# Mutations in a minibinder against a Bacteroidales DUF4625 domain-containing protein

The binder covers a stretch of β-strands and neighbouring loops on a DUF4625 domain-containing protein from Bacteroidales. This surface mixes exposed hydrophobic side chains with histidines and arginines. All structures and binding effects described here are computed, not measured.

Target sequence: MKYLIVFTVVLATFGACQPNDHDDVVPAIEMTAGTAFPTNCATVYRGESFEFNAVFTDNVELGSYSIEMHHNFDQHTHSTDAEQCTPDPVKQAVVPFRLIANYPLPSGLQRFEAKQTIFIPEDVDTGMYHFMVRLTDAAGWQIFKGISVRIADR

Starting binder, 90 residues: NKAKEKYIKKLEEIKKDEEGYKKLIDVLLEIYDYFKDSKDKLIKLLLKSIEYYKWLADDAKKGEIEEEEYKKESLQYLDNALKILKKYKE

The predicted pose of the binder on its target:
């Protein structure tokens, strides 16, 4: 007769939150390779989908990423990568498109080619939008890449 | 660095306050102005993230982002700023 499994919850503090102390290199986003999309000043179309494609790298381990889109109808200022676009005239948003989506990455990877299908509804405002990617490695270091994307009618 | 410790304390106070995310842009813009000429690699990443957060904060002022979503996103930028400032030397 055994009895008693003394369920000592040994709270092993998992090193799940342990940062890699020598990993002070932020991850990298590649959005200029031949397969990458969108690139700065790209056009996407209402009523259609496009495929986001970018390559992520980290010297230790990737964690997660997010994609965000929001309009830039009332400003002329763009991110550094968007400074090469001709600004559209200022206008008021009526039905602006907005996207915030977060994605985990598989564990143990130092390189990942991310692909996501993004649908642009037919009834959203055309115009210039910011498109931002936030990439986080397993140690919690982040890098941001922001570009301009135009939503237009085909 | 005295300024660095001041900003870490301000950000930690914001994080503890349920409504603190509404004040985050003002603190981050102070940080931006203080460090704007820095050549430090980590500080340049911080400055870039603050530029992106300003876009989000401007949208929030215009009522163009859901408040719950703005709160969640603000915490990401706040945590990024804390991580950088705590690691930054000098």
């Amino acid at each position: 007769m055994k009895y008693l499994i003394v369920f000592t919850v040994v709270l092993a503090t998992f090193g799940a939150c342990q940062p890699n102390d020598h990993d002070d290199v932020v991850p990298a986003i590649e959005m200029t390779a031949g397969t990458a999309f969108p690139t700065n000043c790209a056009t996407v179309y209402r009523g259609e989908s496009f495929e986001f494609n970018a390559v992520f790298t980290d010297n230790v381990e990737l964690g997660s990423y997010s994609i965000e889109m929001h309009h830039n109808f009332d400003q002329h200022t763009h991110s550094t990568d968007a400074e090469q676009c001709t600004p559209d005239p200022v206008k008021q948003a009526v039905v602006p498109f907005r996207l915030i989506a977060n994605y985990p990455l598989p564990s143990g990877l130092q390189r990942f080619e991310a692909k996501q299908t993004i649908f642009i509804p037919e009834d959203v405002d055309t115009g210039m939008y910011h498109f931002m990617v936030r990439l986080t490695d397993a140690a919690g270091w982040q890098i941001f890449k922001g570009i301009s994307v135009r939503i237009a009618d085909r | 660095n005295k300024a660095k410790e001041k900003y870490i304390k301000k950000l930690e106070e914001i994080k503890k306050d349920e409504e603190g995310y509404k004040k985050l842009i003002d603190v981050l813009l102070e940080i931006y102005d203080y460090f704007k000429d820095s050549k430090d690699k980590l500080i340049k990443l911080l400055l870039k993230s603050i530029e992106y957060y300003k876009w989000l904060a401007d949208d929030a002022k215009k009522g163009e982002i859901e408040e719950e979503e703005y709160k969640k996103e603000s915490l990401q930028y706040l945590d990024n700023a804390l991580k950088i400032l705590k690691k930054y030397k000098e």

Helices 3 and 4 of the binder form most of the interface. Its L42 rests on target W141, its Y52 on target M132 and F144, and its W55 on target H70 and H130, while its acidic residues pair with target R98 and R134. Each mutant is made from, and compared with, the best design so far.

Mutant 1. L45Q, S49T and K89D together are predicted to diminish binding. In helix 3, Q45 still meets target V26, but puts a polar amide where leucine offered a hydrophobic surface. T49 only grazes target F144, against which serine packed. Position 89, in a loop, has no lasting contact either way. Poorer hydrophobic packing may be responsible, and the starting design stays.

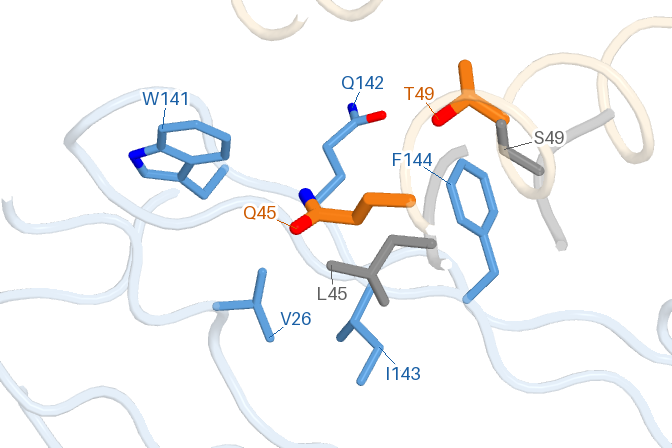
L45Q and S49T near target V26 and F144, with old side chains gray, new ones orange and target residues blue. Only one of the repeated predictions is pictured each time, with dashes for its possible hydrogen bonds; the description keeps to bonds found in a majority of the models.

Mutant 2. W55D with E64Y is expected to enhance affinity. In helix 3, the tryptophan lay against target H70 and H130; the aspartate hydrogen-bonds to target H70, H76, H78 and S79. A small carboxylate plausibly suits this cluster of hydrogen-bond donors. In the loop, Y64 trades a hydrogen bond to target H71 for packing on target P96. Either mutation may contribute, and both are carried forward.

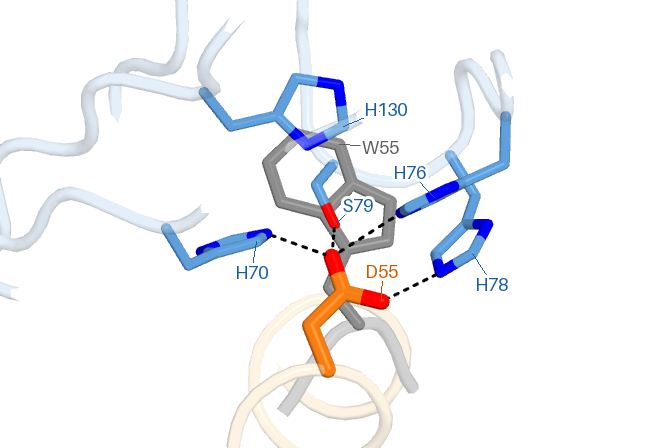
W55D among target H70, H76, H78, S79 and H130.

Mutant 3. L42K is predicted to be tolerated, leaving binding about the same. Like leucine, this helix 3 lysine packs on target W141, probably through its hydrocarbon stem. It also reaches target V26 and hydrogen-bonds to the backbone of target D24. The added contacts bring no clear gain, so mutant 2 remains the best design so far.

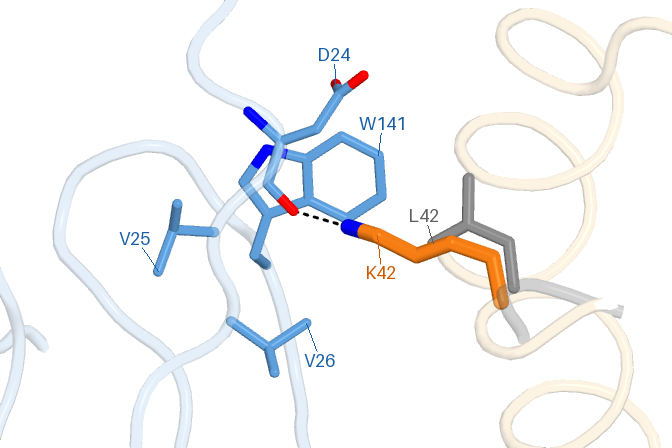
L42K beside target D24, V26 and W141.

Mutant 4. Y52V, E69K and E73L are predicted to be highly damaging. Binder Y52 hydrogen-bonded to target D81 and the backbones of target S79 and G146; valine keeps only the packing on target M132 and F144. In helix 4, L73 loses the salt bridge to target R134, while K69 still lies on target I100. The lost polar contacts probably add up, and the set is dropped.

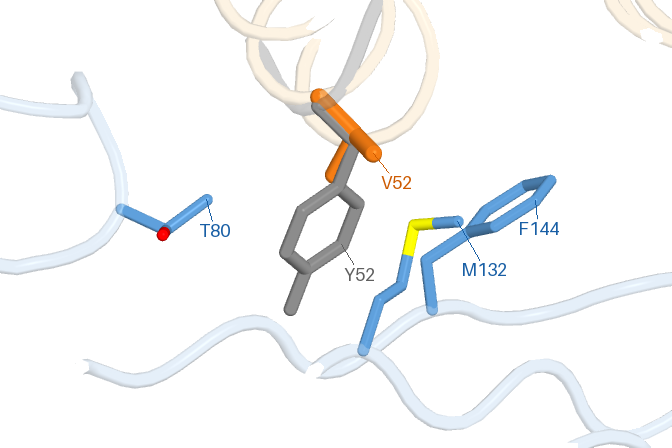
Y52V near target T80, M132 and F144, with the old binder superimposed on the new pose.

Mutant 5. D59W, N80T and K83N are expected to reduce affinity sharply. W59 spreads over target H70, H71 and R98 but gives up aspartate's salt bridge to that arginine. In helix 4, binder T80 adds a hydrogen bond to target Q142. The short N83 bonds to the backbone of target G140 but loses lysine's packing on G140 and W141. The new contacts apparently cannot make up for the old, and none of the mutations is kept.

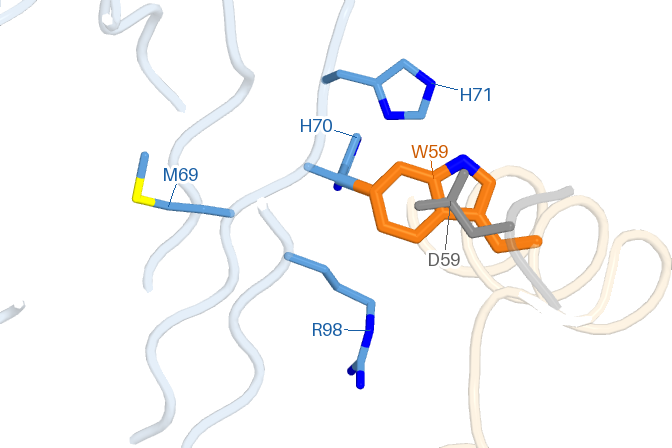
D59W beside target H70, H71 and R98.

Mutant 6. Combining D59S, E69Q and E73R is predicted to diminish binding. S59 holds target R98 by a hydrogen bond instead of a salt bridge, and Q69 slips largely off target I100. R73 pairs with target E68 but brings positive charge close to target R134, the glutamate's former partner. Removing acids from around the target's arginines is a likely cost. Mutant 2 stands.

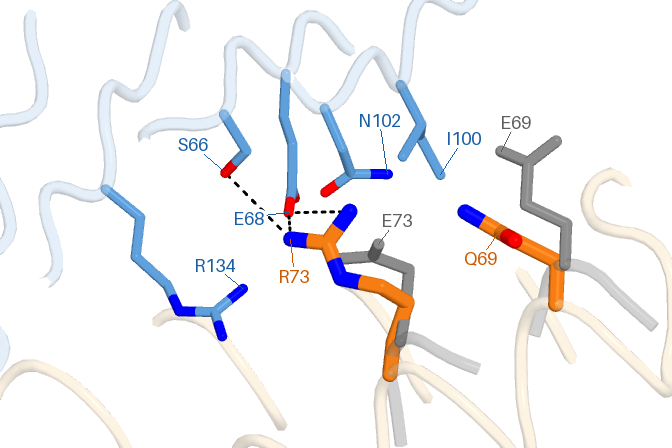
E73R and E69Q near target E68, I100 and R134.

Mutant 7. L42D alone is expected to reduce affinity. Leucine packed on target W141, whereas aspartate makes no stable contact. Since lysine is tolerated here, the position seems to need enough hydrocarbon to reach the ring, and an acid may also sit poorly near target D24. Leucine is retained.

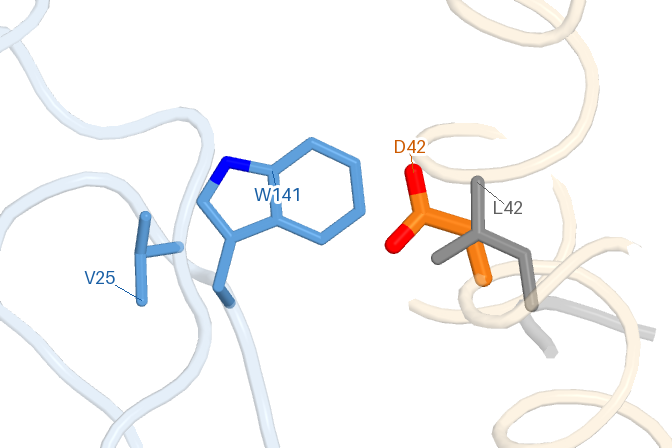
L42D near target V25 and W141.

Mutant 8. A large loss of binding is predicted for L45D, D55E and I84E. D45 gives up leucine's light touch on target V26, and E84 in helix 4 brushes target Q142 instead of W141. The longer E55 still hydrogen-bonds to target H70, H76 and H78, but no longer to S79. Both the altered reach and the acids beside a hydrophobic patch could matter. All are discarded.

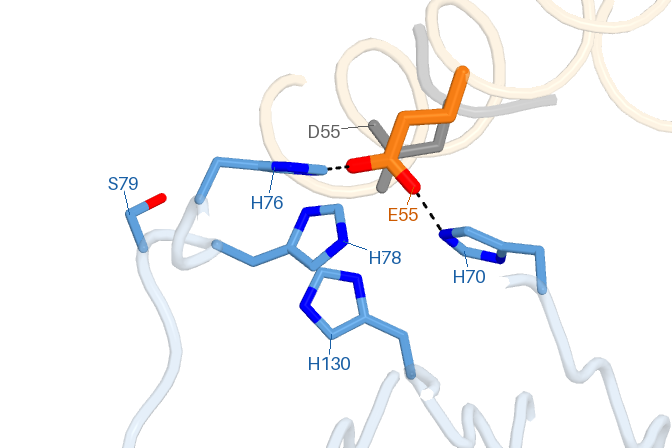
D55E among target H70, H76, H78 and S79.

Mutant 9. E51Q, D55L and Q76W are predicted to diminish binding greatly. L55 packs on target T80 and H130, but its side chain cannot make aspartate's hydrogen bonds. Q51 moves from target H78 to the backbone of target S79, and binder W76 extends glutamine's packing on target R134 to Q142. Losing the polar network at position 55 is a plausible cause, though it is not isolated. Mutant 2 stays.

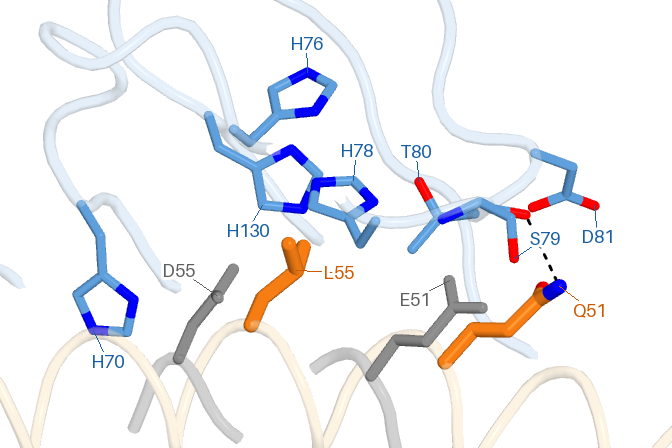
D55L and E51Q near target H70, H76, H78, S79 and T80.

Mutant 10. K48D, D55Y and K83Y are expected to be very damaging to binding. In helix 3, D48 bonds to target S79 but loses lysine's salt bridge to target D81. Y55 lies against target H70, H76 and H78 without hydrogen-bonding to them, while Y83 largely preserves lysine's contacts. Aromatic packing seems a poor substitute for the carboxylate, although the charge reversal at 48 may share the blame. The set is not kept.

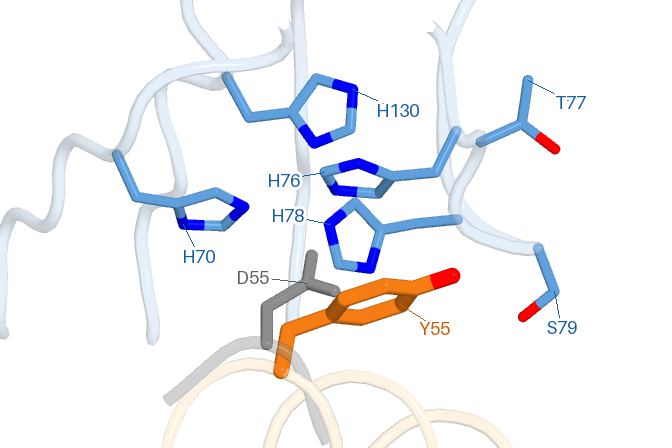
D55Y beside target H70, H76 and H78.

Mutant 11. Y52M is predicted to diminish binding. Methionine keeps the packing on target M132 and F144 but, like valine, loses the hydrogen bonds to target S79, D81 and G146. This single mutation suggests that tyrosine offers more than hydrophobic bulk, with its hydroxyl tying into the polar edge of the site. Y52 is retained.

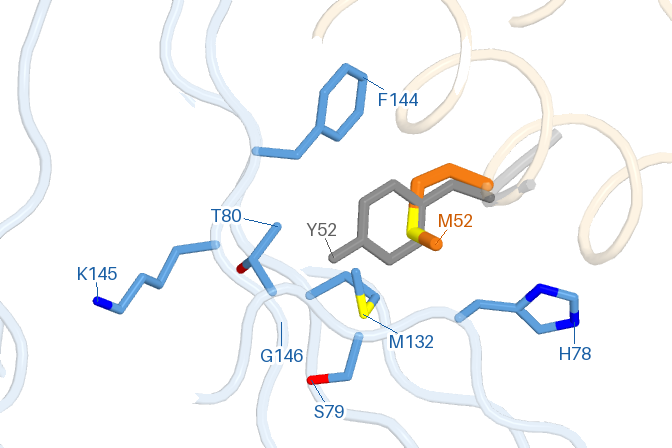
Y52M near target S79, M132, F144 and G146.

Mutant 12. D55S with K83W is expected to reduce affinity severely. The pair replaces the acid at the target's histidine cluster and the lysine that lay along target G140 and W141. No reliable pose is predicted, so there are no new contacts to explain the result. Mutant 2 remains the best design so far.

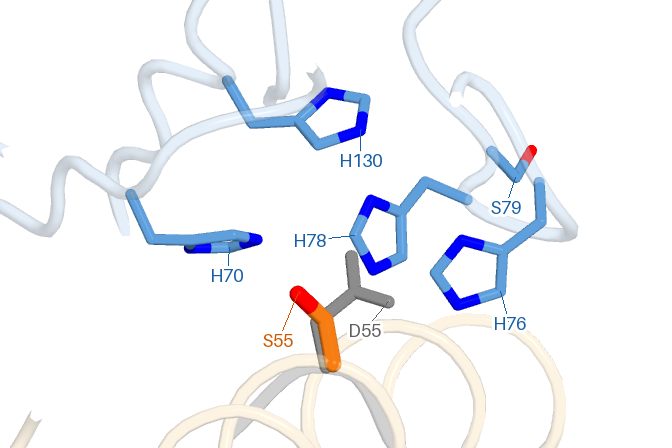
D55S with target H70, H76, H78 and S79.

Mutant 13. E51Q, L56E and Q76L are predicted to be damaging. Q51 keeps the packing on target H78, but L76 loosens the contact with target R134. In helix 3, L56 only skimmed target R98 and I100; glutamate forms a salt bridge to R98 but sits near target E68. Repulsion there may outweigh the new pairing, and binder D55 also loses its bond to target H78. The mutations are dropped.

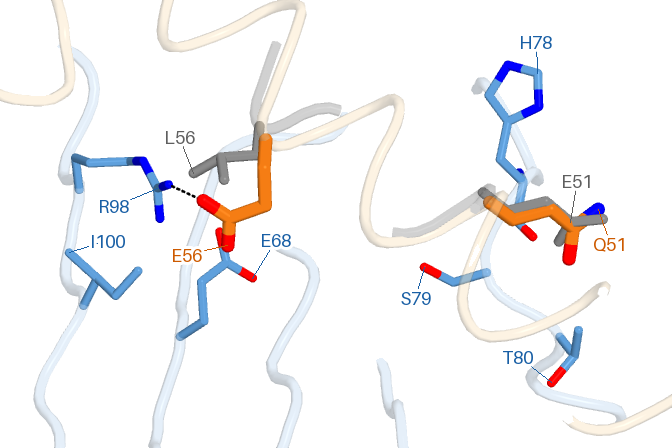
E51Q and L56E near target E68, H78 and R98.

Mutant 14. N80M is expected to reduce affinity. Asparagine packed on target Q142, and methionine reaches target W141 as well. Farther away, binder E51 and D59 lose packing on target H78 and R98. The local contacts do not explain the decline, and asparagine stays.

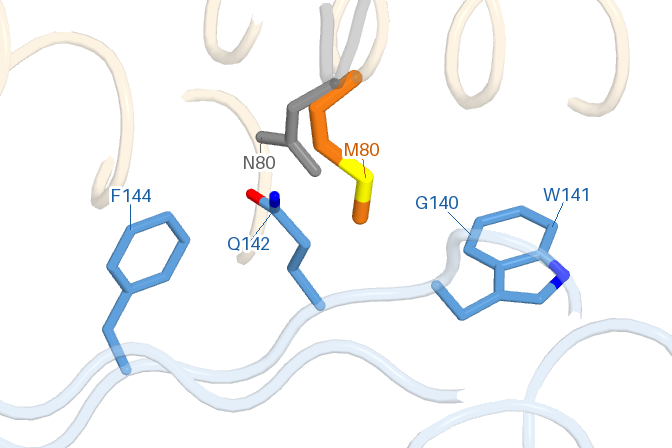
N80M beside target W141 and Q142.

Mutant 15. For E51K, the prediction is diminished binding. Glutamate packed on target H78, which lysine hardly reaches, and binder D55 loses its packing on target H76. A positive charge may be less welcome beside these histidines. E51 is retained.

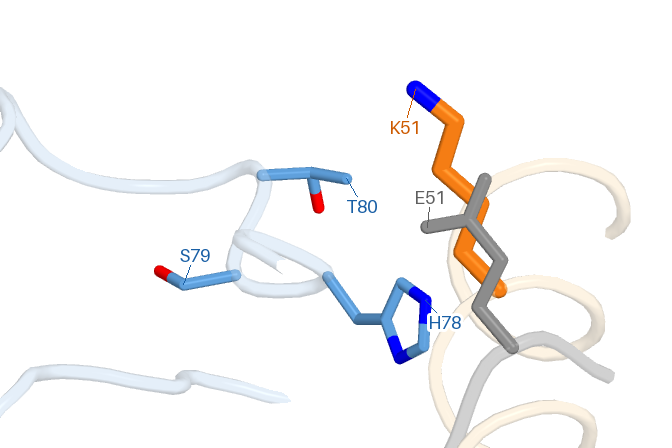
E51K near target H78, S79 and T80.

Mutant 16. L42K, L56K and Q76E are predicted to boost binding. K42 preserves the packing on target W141, while E76 loses glutamine's contact with target R134. K56 forms a salt bridge with target E68, the acid that E56 approached unfavorably. The pose shifts: binder L45 gains target W141, Y52 gains target R134, and Y53 hydrogen-bonds to target Q142, while Y52 and D55 lose bonds to target G146 and H70. As L42K alone was neutral, the new charge pair and the shift are plausible explanations. All three mutations are carried forward.

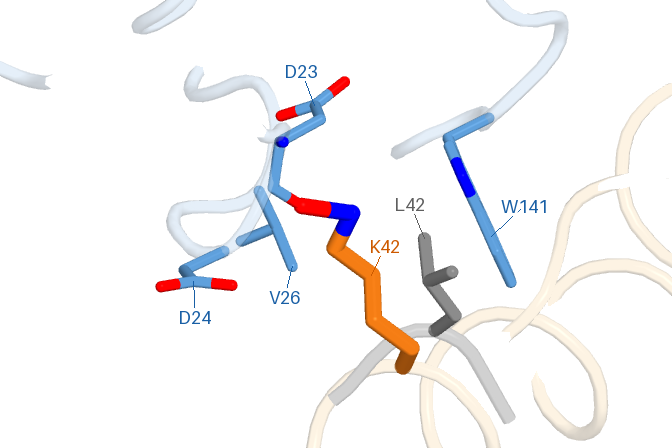
L42K near target D24, V26 and W141, with the old binder superimposed on the new pose.

Mutant 17. L47K is predicted to be advantageous. Neither side chain at this helix 3 position has a persistent target contact, so any effect is presumably indirect. Elsewhere, binder Y53 and E76 gain a hydrogen bond and a salt bridge to target R134. Binder I65 packs on target R98, while binder G63 and E66 lose their bonds to it. The mutation is kept.

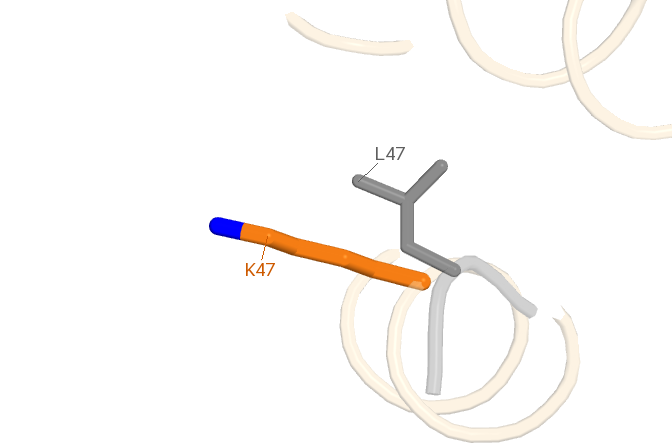
L47K, with no target residue close enough to be drawn.

The best design overall is mutant 17, carrying L42K, L47K, W55D, L56K, E64Y and Q76E. It is predicted to bind far better than the starting design, and its interface is modelled with confidence.

Final binder: NKAKEKYIKKLEEIKKDEEGYKKLIDVLLEIYDYFKDSKDKKIKLLKKSIEYYKDKADDAKKGYIEEEEYKKESLEYLDNALKILKKYKE

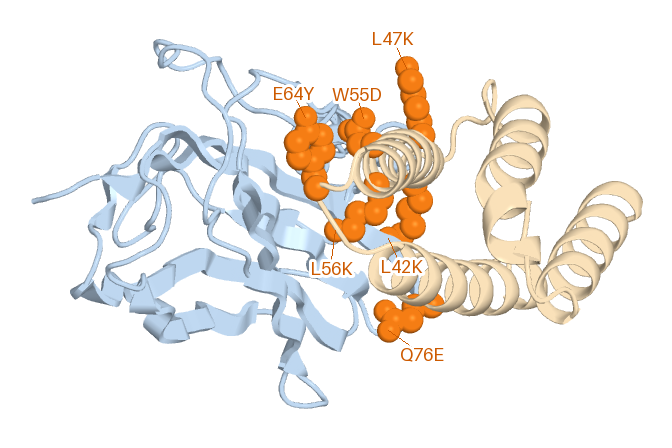
The whole final complex, with the target pale blue, the binder pale orange and side chains that differ from the start as orange spheres.

## What the predictions favor

Against the target's hydrophobic patch, the predictions favor tyrosine at binder position 52, on target M132 and F144, and leucine or lysine at 42, on target W141. Binder L45 and I84 add packing on W141, and N80 and K83 lie along target A138 to G140. Aspartate at 42 and methionine at 52 or 80 are best avoided.

At the target's histidine cluster, they favor aspartate at binder position 55, which finally contacts target H78 and S79. Every mutant replacing it is predicted to bind much more weakly, although each carries other mutations too. Binder E51, D59 and Y64 surround this site, and lysine at 51 is disfavored.

Between these regions, they favor matched charges: binder K56 opposite target E68, and binder E73 and E76 opposite target R134, supported by a hydrogen bond from binder Y53. These preferences rest on combined mutations, but they argue against an acid at 56 or a base at 73.